# Reading a nanobody interface, one substitution at a time

The starting design is a 121-residue nanobody that rests all three of its CDR loops on the helices and loops of a putative bacterial gamma-glutamylcyclotransferase. Every structure and outcome here is computed, not measured.

Target sequence: MERLFVYGTLAPGRSNHYVLEDISGNWEAATLTAYMLDEGWGLEQGFPGIVPSDEGKEVRGSVFSSDHLSEYWSMIDEFEGSDYQRVLVQVRIESDEVIEAYVYALAT

Starting nanobody: QVQLVETGGGLVQPGGSLRLSCTASGFTIGYYYMNWVRQAPGKGLEWLSSIKPMSGRKTYADSVKGRFTISRDNAKNTLYLQMNSLQPDDTAVYFCARGDPRYPDSPKNYWGQGTQVTVSS

Residues are numbered sequentially along each chain, not by an antibody scheme. In CDR1, Thr28, Tyr31 and Tyr32 gather around target Glu78, with Tyr32 also touching target Phe79. In CDR2, Lys52 faces target Glu21 and Asp22, Pro53 meets target Tyr18, and Met54 lies against target Tyr72 and Met75. CDR3 reaches the target loop around Ser15.

Each variant carries one nanobody substitution and is compared with the reference, the best design so far.

## 1. Asp100Ser

Asp100 in CDR3 rests against target Tyr18. How would serine change the interaction?

It is predicted to weaken it greatly, and the variant has no reliable pose. Serine is shorter and uncharged, but this one contact does not explain so large a loss.

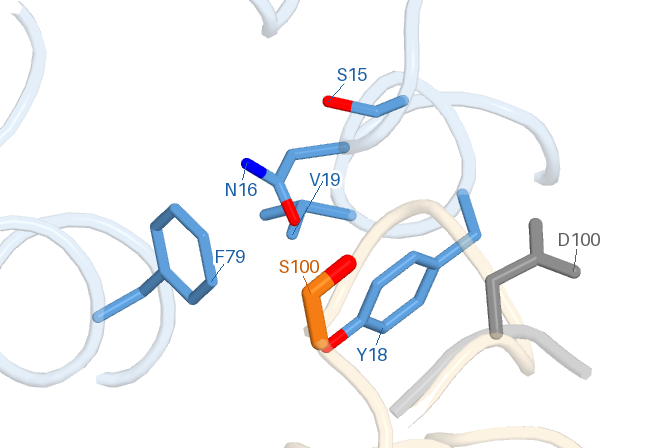
Asp100Ser laid onto the earlier design's pose, with the old side chain gray, the new one orange, and target residues including Asn16 and Tyr18 blue. Here and below, any dashes link polar atoms that lie close in one sampled model; the text follows the consensus of the predictions, so the two can differ.

## 2. Lys52Asn

Lys52 in CDR2 forms salt bridges with target Glu21 and Asp22. Is asparagine beneficial, detrimental or neutral?

Strongly detrimental, by prediction. The nanobody cannot be placed with confidence, probably because a short, neutral amide leaves the two acids without a positive partner.

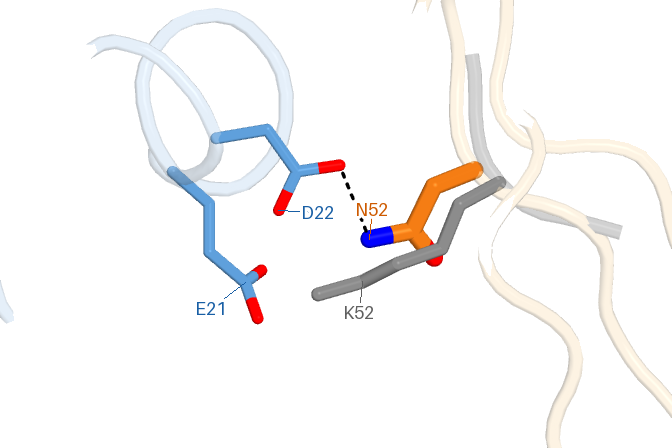
Lys52Asn beside target Glu21 and Asp22.

## 3. Tyr103His

Tyr103 in CDR3 hydrogen-bonds to the backbone of target Gly13 and lies against target Arg14 and Ser15. Would the nanobody bind better or worse with histidine?

Worse, the prediction says, and no dependable pose emerges. The smaller ring may be unable to span this target loop as tyrosine does.

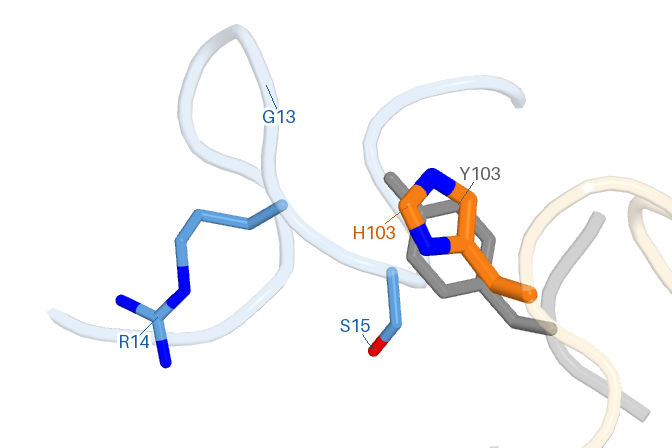
Tyr103His with target Gly13, Arg14 and Ser15.

## 4. Thr28Gln

Thr28 in CDR1 hydrogen-bonds to target Glu78 through both its backbone and its side chain. What would glutamine do to the interaction?

It is expected to weaken it sharply, leaving the pose uncertain. Threonine holds its hydroxyl close to the backbone, so both can meet one carboxylate. Glutamine's polar end probably sits too far out.

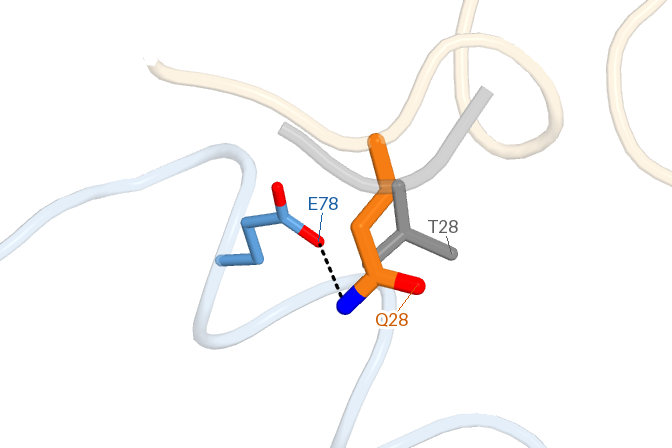
Thr28Gln next to target Glu78.

## 5. Ser106Asp

Ser106 in CDR3 only grazes target Asn16. Does aspartate help, hurt or make no difference?

It helps predicted binding greatly, and this variant replaces the starting design as the reference. Asp106 hydrogen-bonds to target Ser15 and Asn16 and nestles against Ser15. Its two carboxylate oxygens seem well placed to accept bonds from this polar loop.

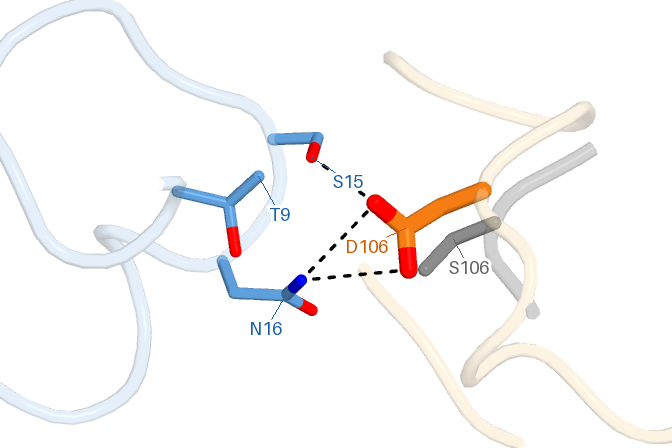
Ser106Asp with target Thr9, Ser15 and Asn16.

## 6. Lys52Arg

Lys52 still pairs with target Glu21 and Asp22. Would binding be better or worse with arginine?

Better, as modelled, so Arg52 joins Asp106 in the reference. It keeps both salt bridges, presses against target Asp22 and adds a hydrogen bond to the backbone of target Tyr18. The broad guanidinium group likely serves more partners at once than lysine's amine can.

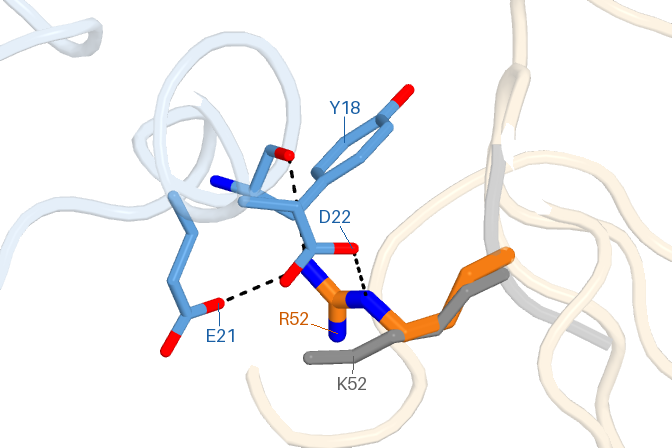
Lys52Arg among target Tyr18, Glu21 and Asp22.

## 7. Gly99Ile

Gly99 in CDR3 makes only faint contact with target Tyr18. How would isoleucine alter the interaction?

It would weaken it severely, according to the prediction, and no convincing pose is found. A branched side chain may not fit here, or the loop may need glycine's backbone freedom.

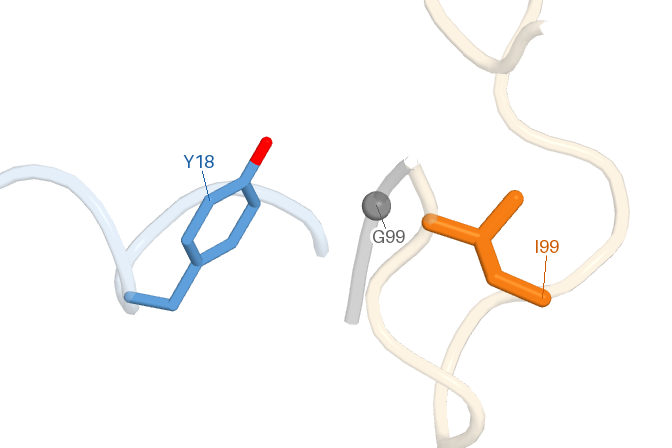
Gly99Ile near target Tyr18.

## 8. Tyr103Asn

Tyr103 lies along target Arg14 and Ser15 and bonds to the backbone of target Gly13. Is asparagine beneficial, detrimental or neutral?

Highly detrimental to computed binding. Asn103 touches target Ser15 and hydrogen-bonds to its backbone, but gives up the other two residues. Nanobody Arg52 also loses its bond to target Tyr18. Together with histidine, this suggests that tyrosine's size matters more than simply having a polar group.

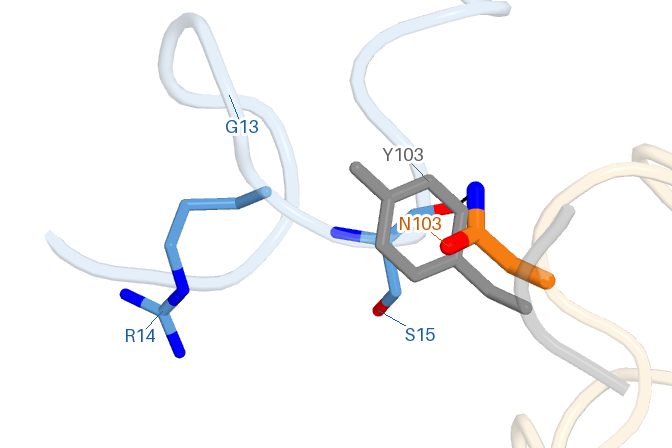
Tyr103Asn beside target Gly13, Arg14 and Ser15.

## 9. Arg102Ser

Arg102 in CDR3 forms a salt bridge with target Glu21. Would the nanobody bind better or worse with serine?

Neither: predicted binding is similar, and the reference keeps Arg102. Serine makes no lasting target contact, and the bond from Arg52 to target Tyr18 disappears. The lost salt bridge seems dispensable, perhaps because Arg52 pairs with the same glutamate.

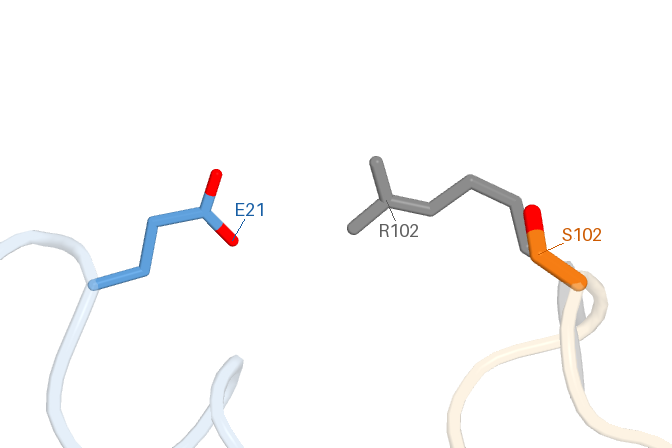
Arg102Ser with target Glu21.

## 10. Gly99Glu

Gly99, with no side chain, just brushes target Tyr18. How would glutamate affect the interaction?

It is predicted to weaken it greatly, with no trustworthy pose. A charged residue fares as poorly as a hydrophobic one, which points to space or loop shape as the likely constraint.

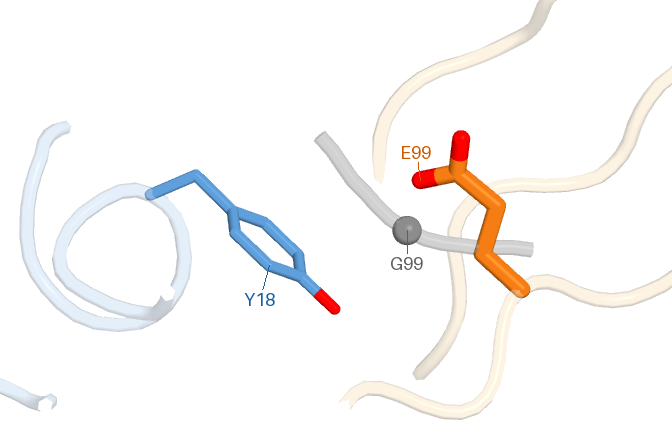
Gly99Glu near target Tyr18.

## 11. Asp106Ser

Asp106 touches target Ser15 and hydrogen-bonds to both it and Asn16. Is a return to serine, with Arg52 now present, helpful, harmful or neutral?

Harmful to modelled binding. Ser106 bonds only to target Asn16, Arg52 loses its bond to target Tyr18, and nanobody Asp100 sits near the like charge of target Glu21. This supports the idea that aspartate's double hold steadies the wider interface.

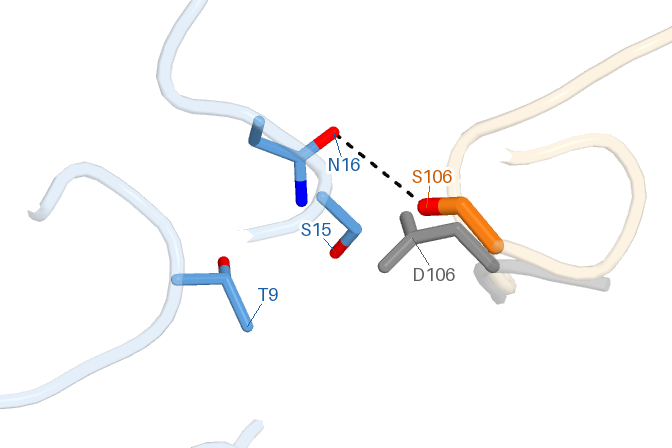
Asp106Ser with target Thr9, Ser15 and Asn16.

## 12. Asp100Trp

Asp100 leans on target Tyr18. Would binding be better or worse with tryptophan?

Far worse, by prediction, and the nanobody's placement is unresolved. The bulky ring may crowd the site, although serine's poor result shows that size cannot be the whole explanation.

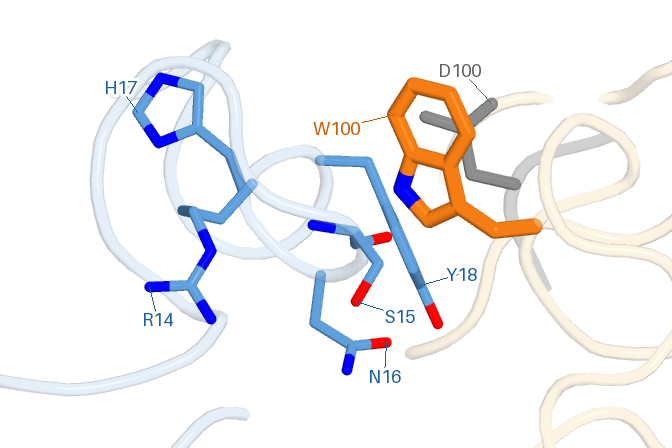
Asp100Trp laid onto the earlier design's pose, with target Arg14 through Tyr18.

## 13. Tyr33Leu

Tyr33 in CDR1 sits against target Tyr18. How would leucine change the interaction?

It is expected to strengthen it, and Leu33 enters the reference alongside Arg52 and Asp106. Leucine contacts the same target ring, while nanobody Asp100 no longer lies closely against it. A compact hydrophobic side chain may fit more comfortably, but the contacts alone do not explain the gain.

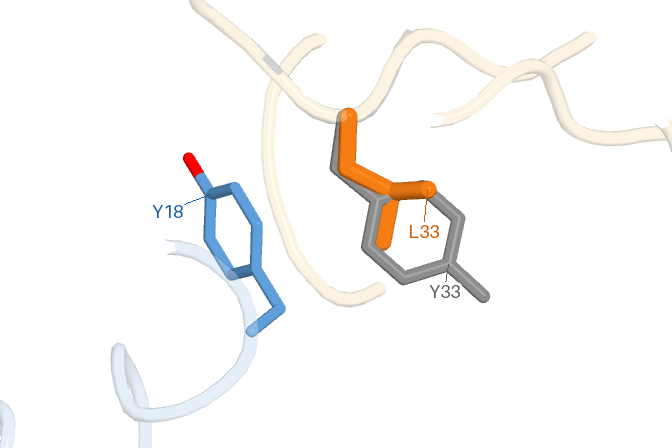
Tyr33Leu beside target Tyr18.

## 14. Asp100Tyr

Asp100 now only skims target Ser15 and Tyr18. Is tyrosine beneficial, detrimental or neutral?

Detrimental to predicted binding, even though Tyr100 settles against target Tyr18 and hydrogen-bonds to target Glu21. These added contacts do not account for the loss. Since serine and tryptophan also fall short, aspartate may be supporting the shape of CDR3.

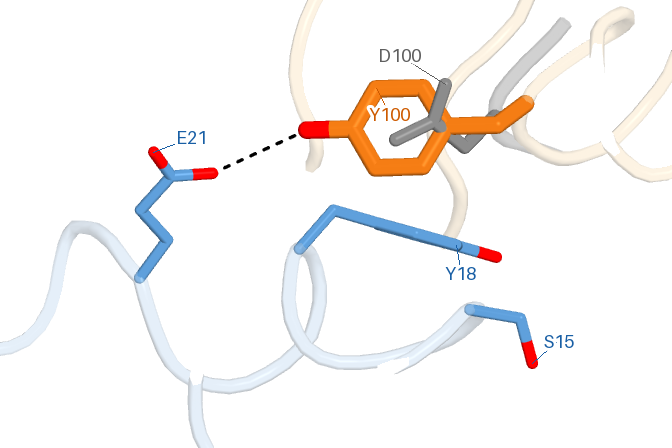
Asp100Tyr with target Ser15, Tyr18 and Glu21.

## 15. Arg52Glu

Arg52 forms salt bridges with target Glu21 and Asp22 and bonds to the backbone of target Tyr18. Would the nanobody bind better or worse with glutamate?

Worse, as computed. Those bonds vanish, and Glu52 places a negative charge near target Asp22, probably turning attraction into repulsion.

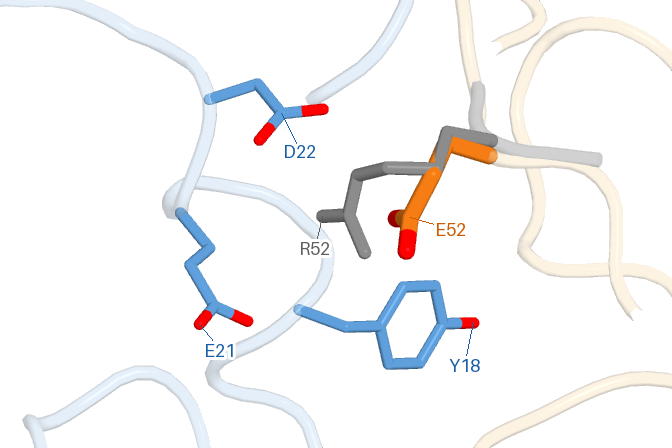
Arg52Glu among target Tyr18, Glu21 and Asp22.

## 16. Arg52Tyr

Arg52 engages target Tyr18, Glu21 and Asp22 together. What would an uncharged tyrosine do to the interaction?

The prediction suggests little change, and Arg52 stays in the reference. Tyr52 hardly reaches those three residues. However, nanobody Ser55 now touches and hydrogen-bonds to target Asp22, and nanobody Arg57 forms a salt bridge with target Glu21. These neighbors appear to take over the pairing with the acidic patch.

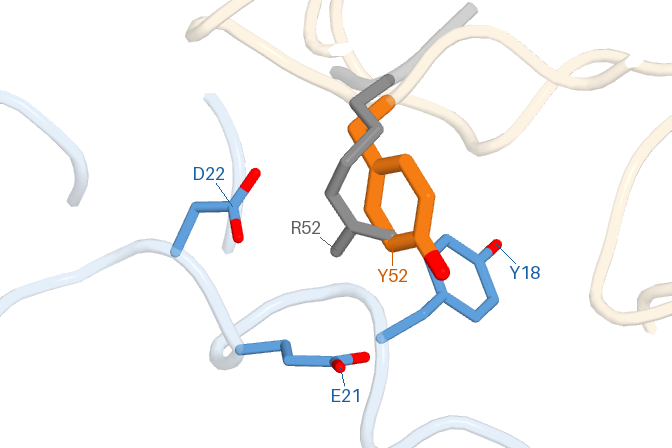
Arg52Tyr with target Tyr18, Glu21 and Asp22.

## 17. Lys108Arg

Lys108 in CDR3 lies against target Phe79 and hydrogen-bonds to its backbone. Does arginine help, hurt or make no difference?

It makes no clear difference to predicted binding, so the reference keeps lysine. Arg108 reproduces both contacts, suggesting that either long side chain with a hydrogen-bond donor at its tip will serve.

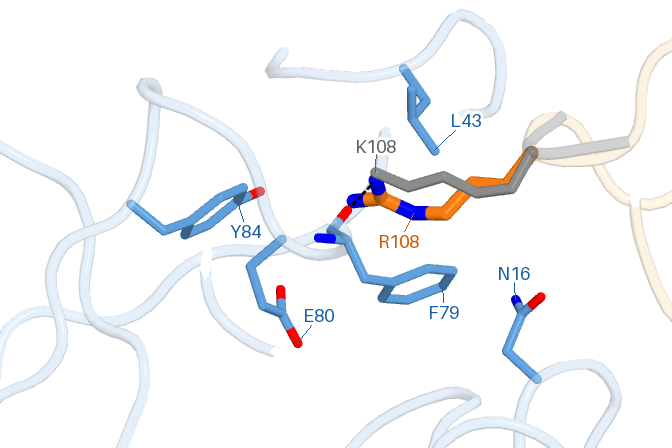
Lys108Arg with target residues including Asn16, Phe79 and Glu80.

## 18. Tyr31Leu

Tyr31 in CDR1 covers Ser74, Met75 and Glu78 on a target helix. Would binding be better or worse with leucine?

Much worse, as modelled. Leu31 keeps target Met75 and Glu78 but misses Ser74, and nanobody Tyr32 loses its hydrogen bond to target Glu78. The broad tyrosine ring probably both covers the helix and positions its neighbors.

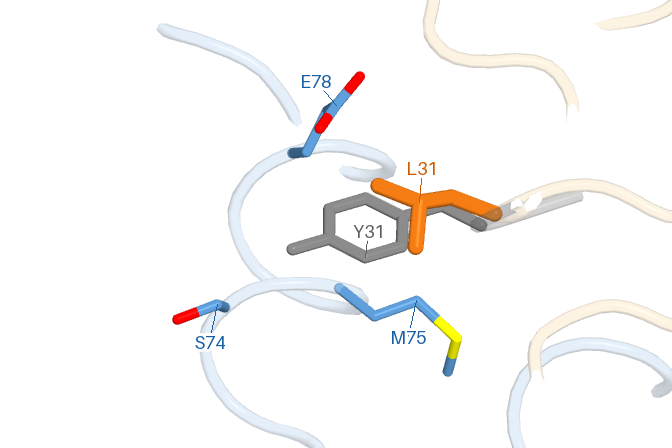
Tyr31Leu beside target Ser74, Met75 and Glu78.

## 19. Tyr31Met

Tyr31 spans target Ser74, Met75 and Glu78. How would a flexible methionine change the interaction?

It is predicted to weaken it greatly. Met31 touches only target Met75 and Glu78, and nanobody Thr28 and Tyr32 each lose a hydrogen bond to that glutamate. As with leucine, a hydrophobic chain seems unable to replace the flat ring.

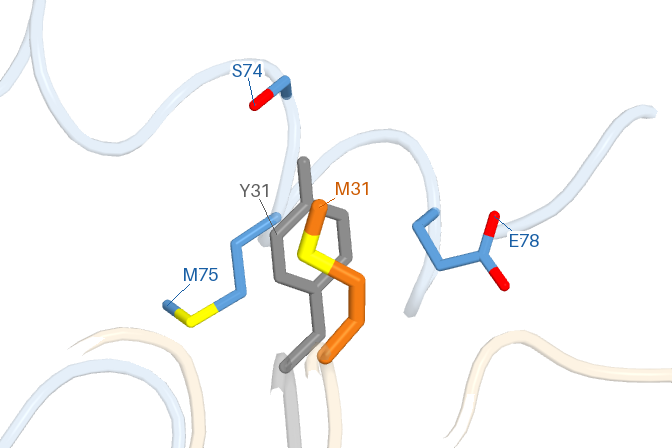
Tyr31Met with target Ser74, Met75 and Glu78.

## The final design and what the target wants

The best design overall is variant 13, which carries Tyr33Leu, Lys52Arg and Ser106Asp. It is predicted to bind far better than the starting design, with a confidently modelled interface.

Final nanobody: QVQLVETGGGLVQPGGSLRLSCTASGFTIGYYLMNWVRQAPGKGLEWLSSIRPMSGRKTYADSVKGRFTISRDNAKNTLYLQMNSLQPDDTAVYFCARGDPRYPDDPKNYWGQGTQVTVSS

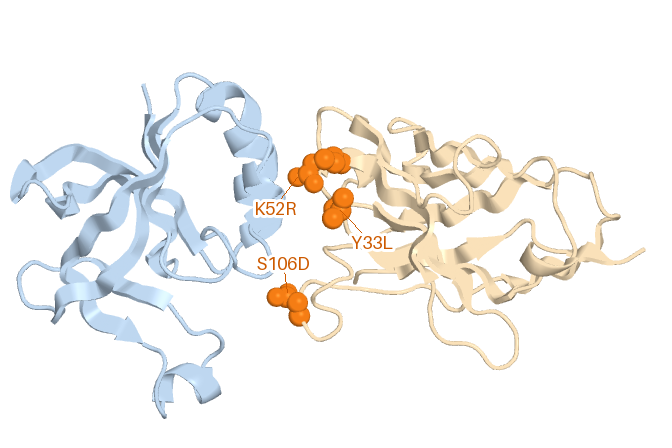
The whole final complex, with the target pale blue, the nanobody pale orange, and the side chains that differ from the start as orange spheres.

Around target Glu78, the predictions favor a short hydroxyl-bearing side chain at nanobody position 28 and a broad aromatic ring at 31, with Tyr32 adding a hydrogen bond. Against target Tyr18, they prefer compact, hydrophobic leucine to tyrosine at 33. The same exchange therefore helps at 33 and hurts at 31.

Target Glu21 and Asp22 appear to want positive or hydrogen-bonding partners from CDR2. Arg52 meets both in the final design, with Arg57 also pairing with target Asp22, though tyrosine at 52 does about as well. The target loop at Ser15 and Asn16 favors a carboxylate at nanobody position 106 and a full-length tyrosine at 103. Position 108 accepts lysine or arginine against target Phe79, and 102 tolerates serine.

The predictions argue against asparagine or glutamate at 52, a longer side chain at 28, smaller ones at 103 and loss of the ring at 31. They also favor leaving Gly99 and Asp100 alone: these residues make little contact with the target, yet every replacement tried lowers predicted binding.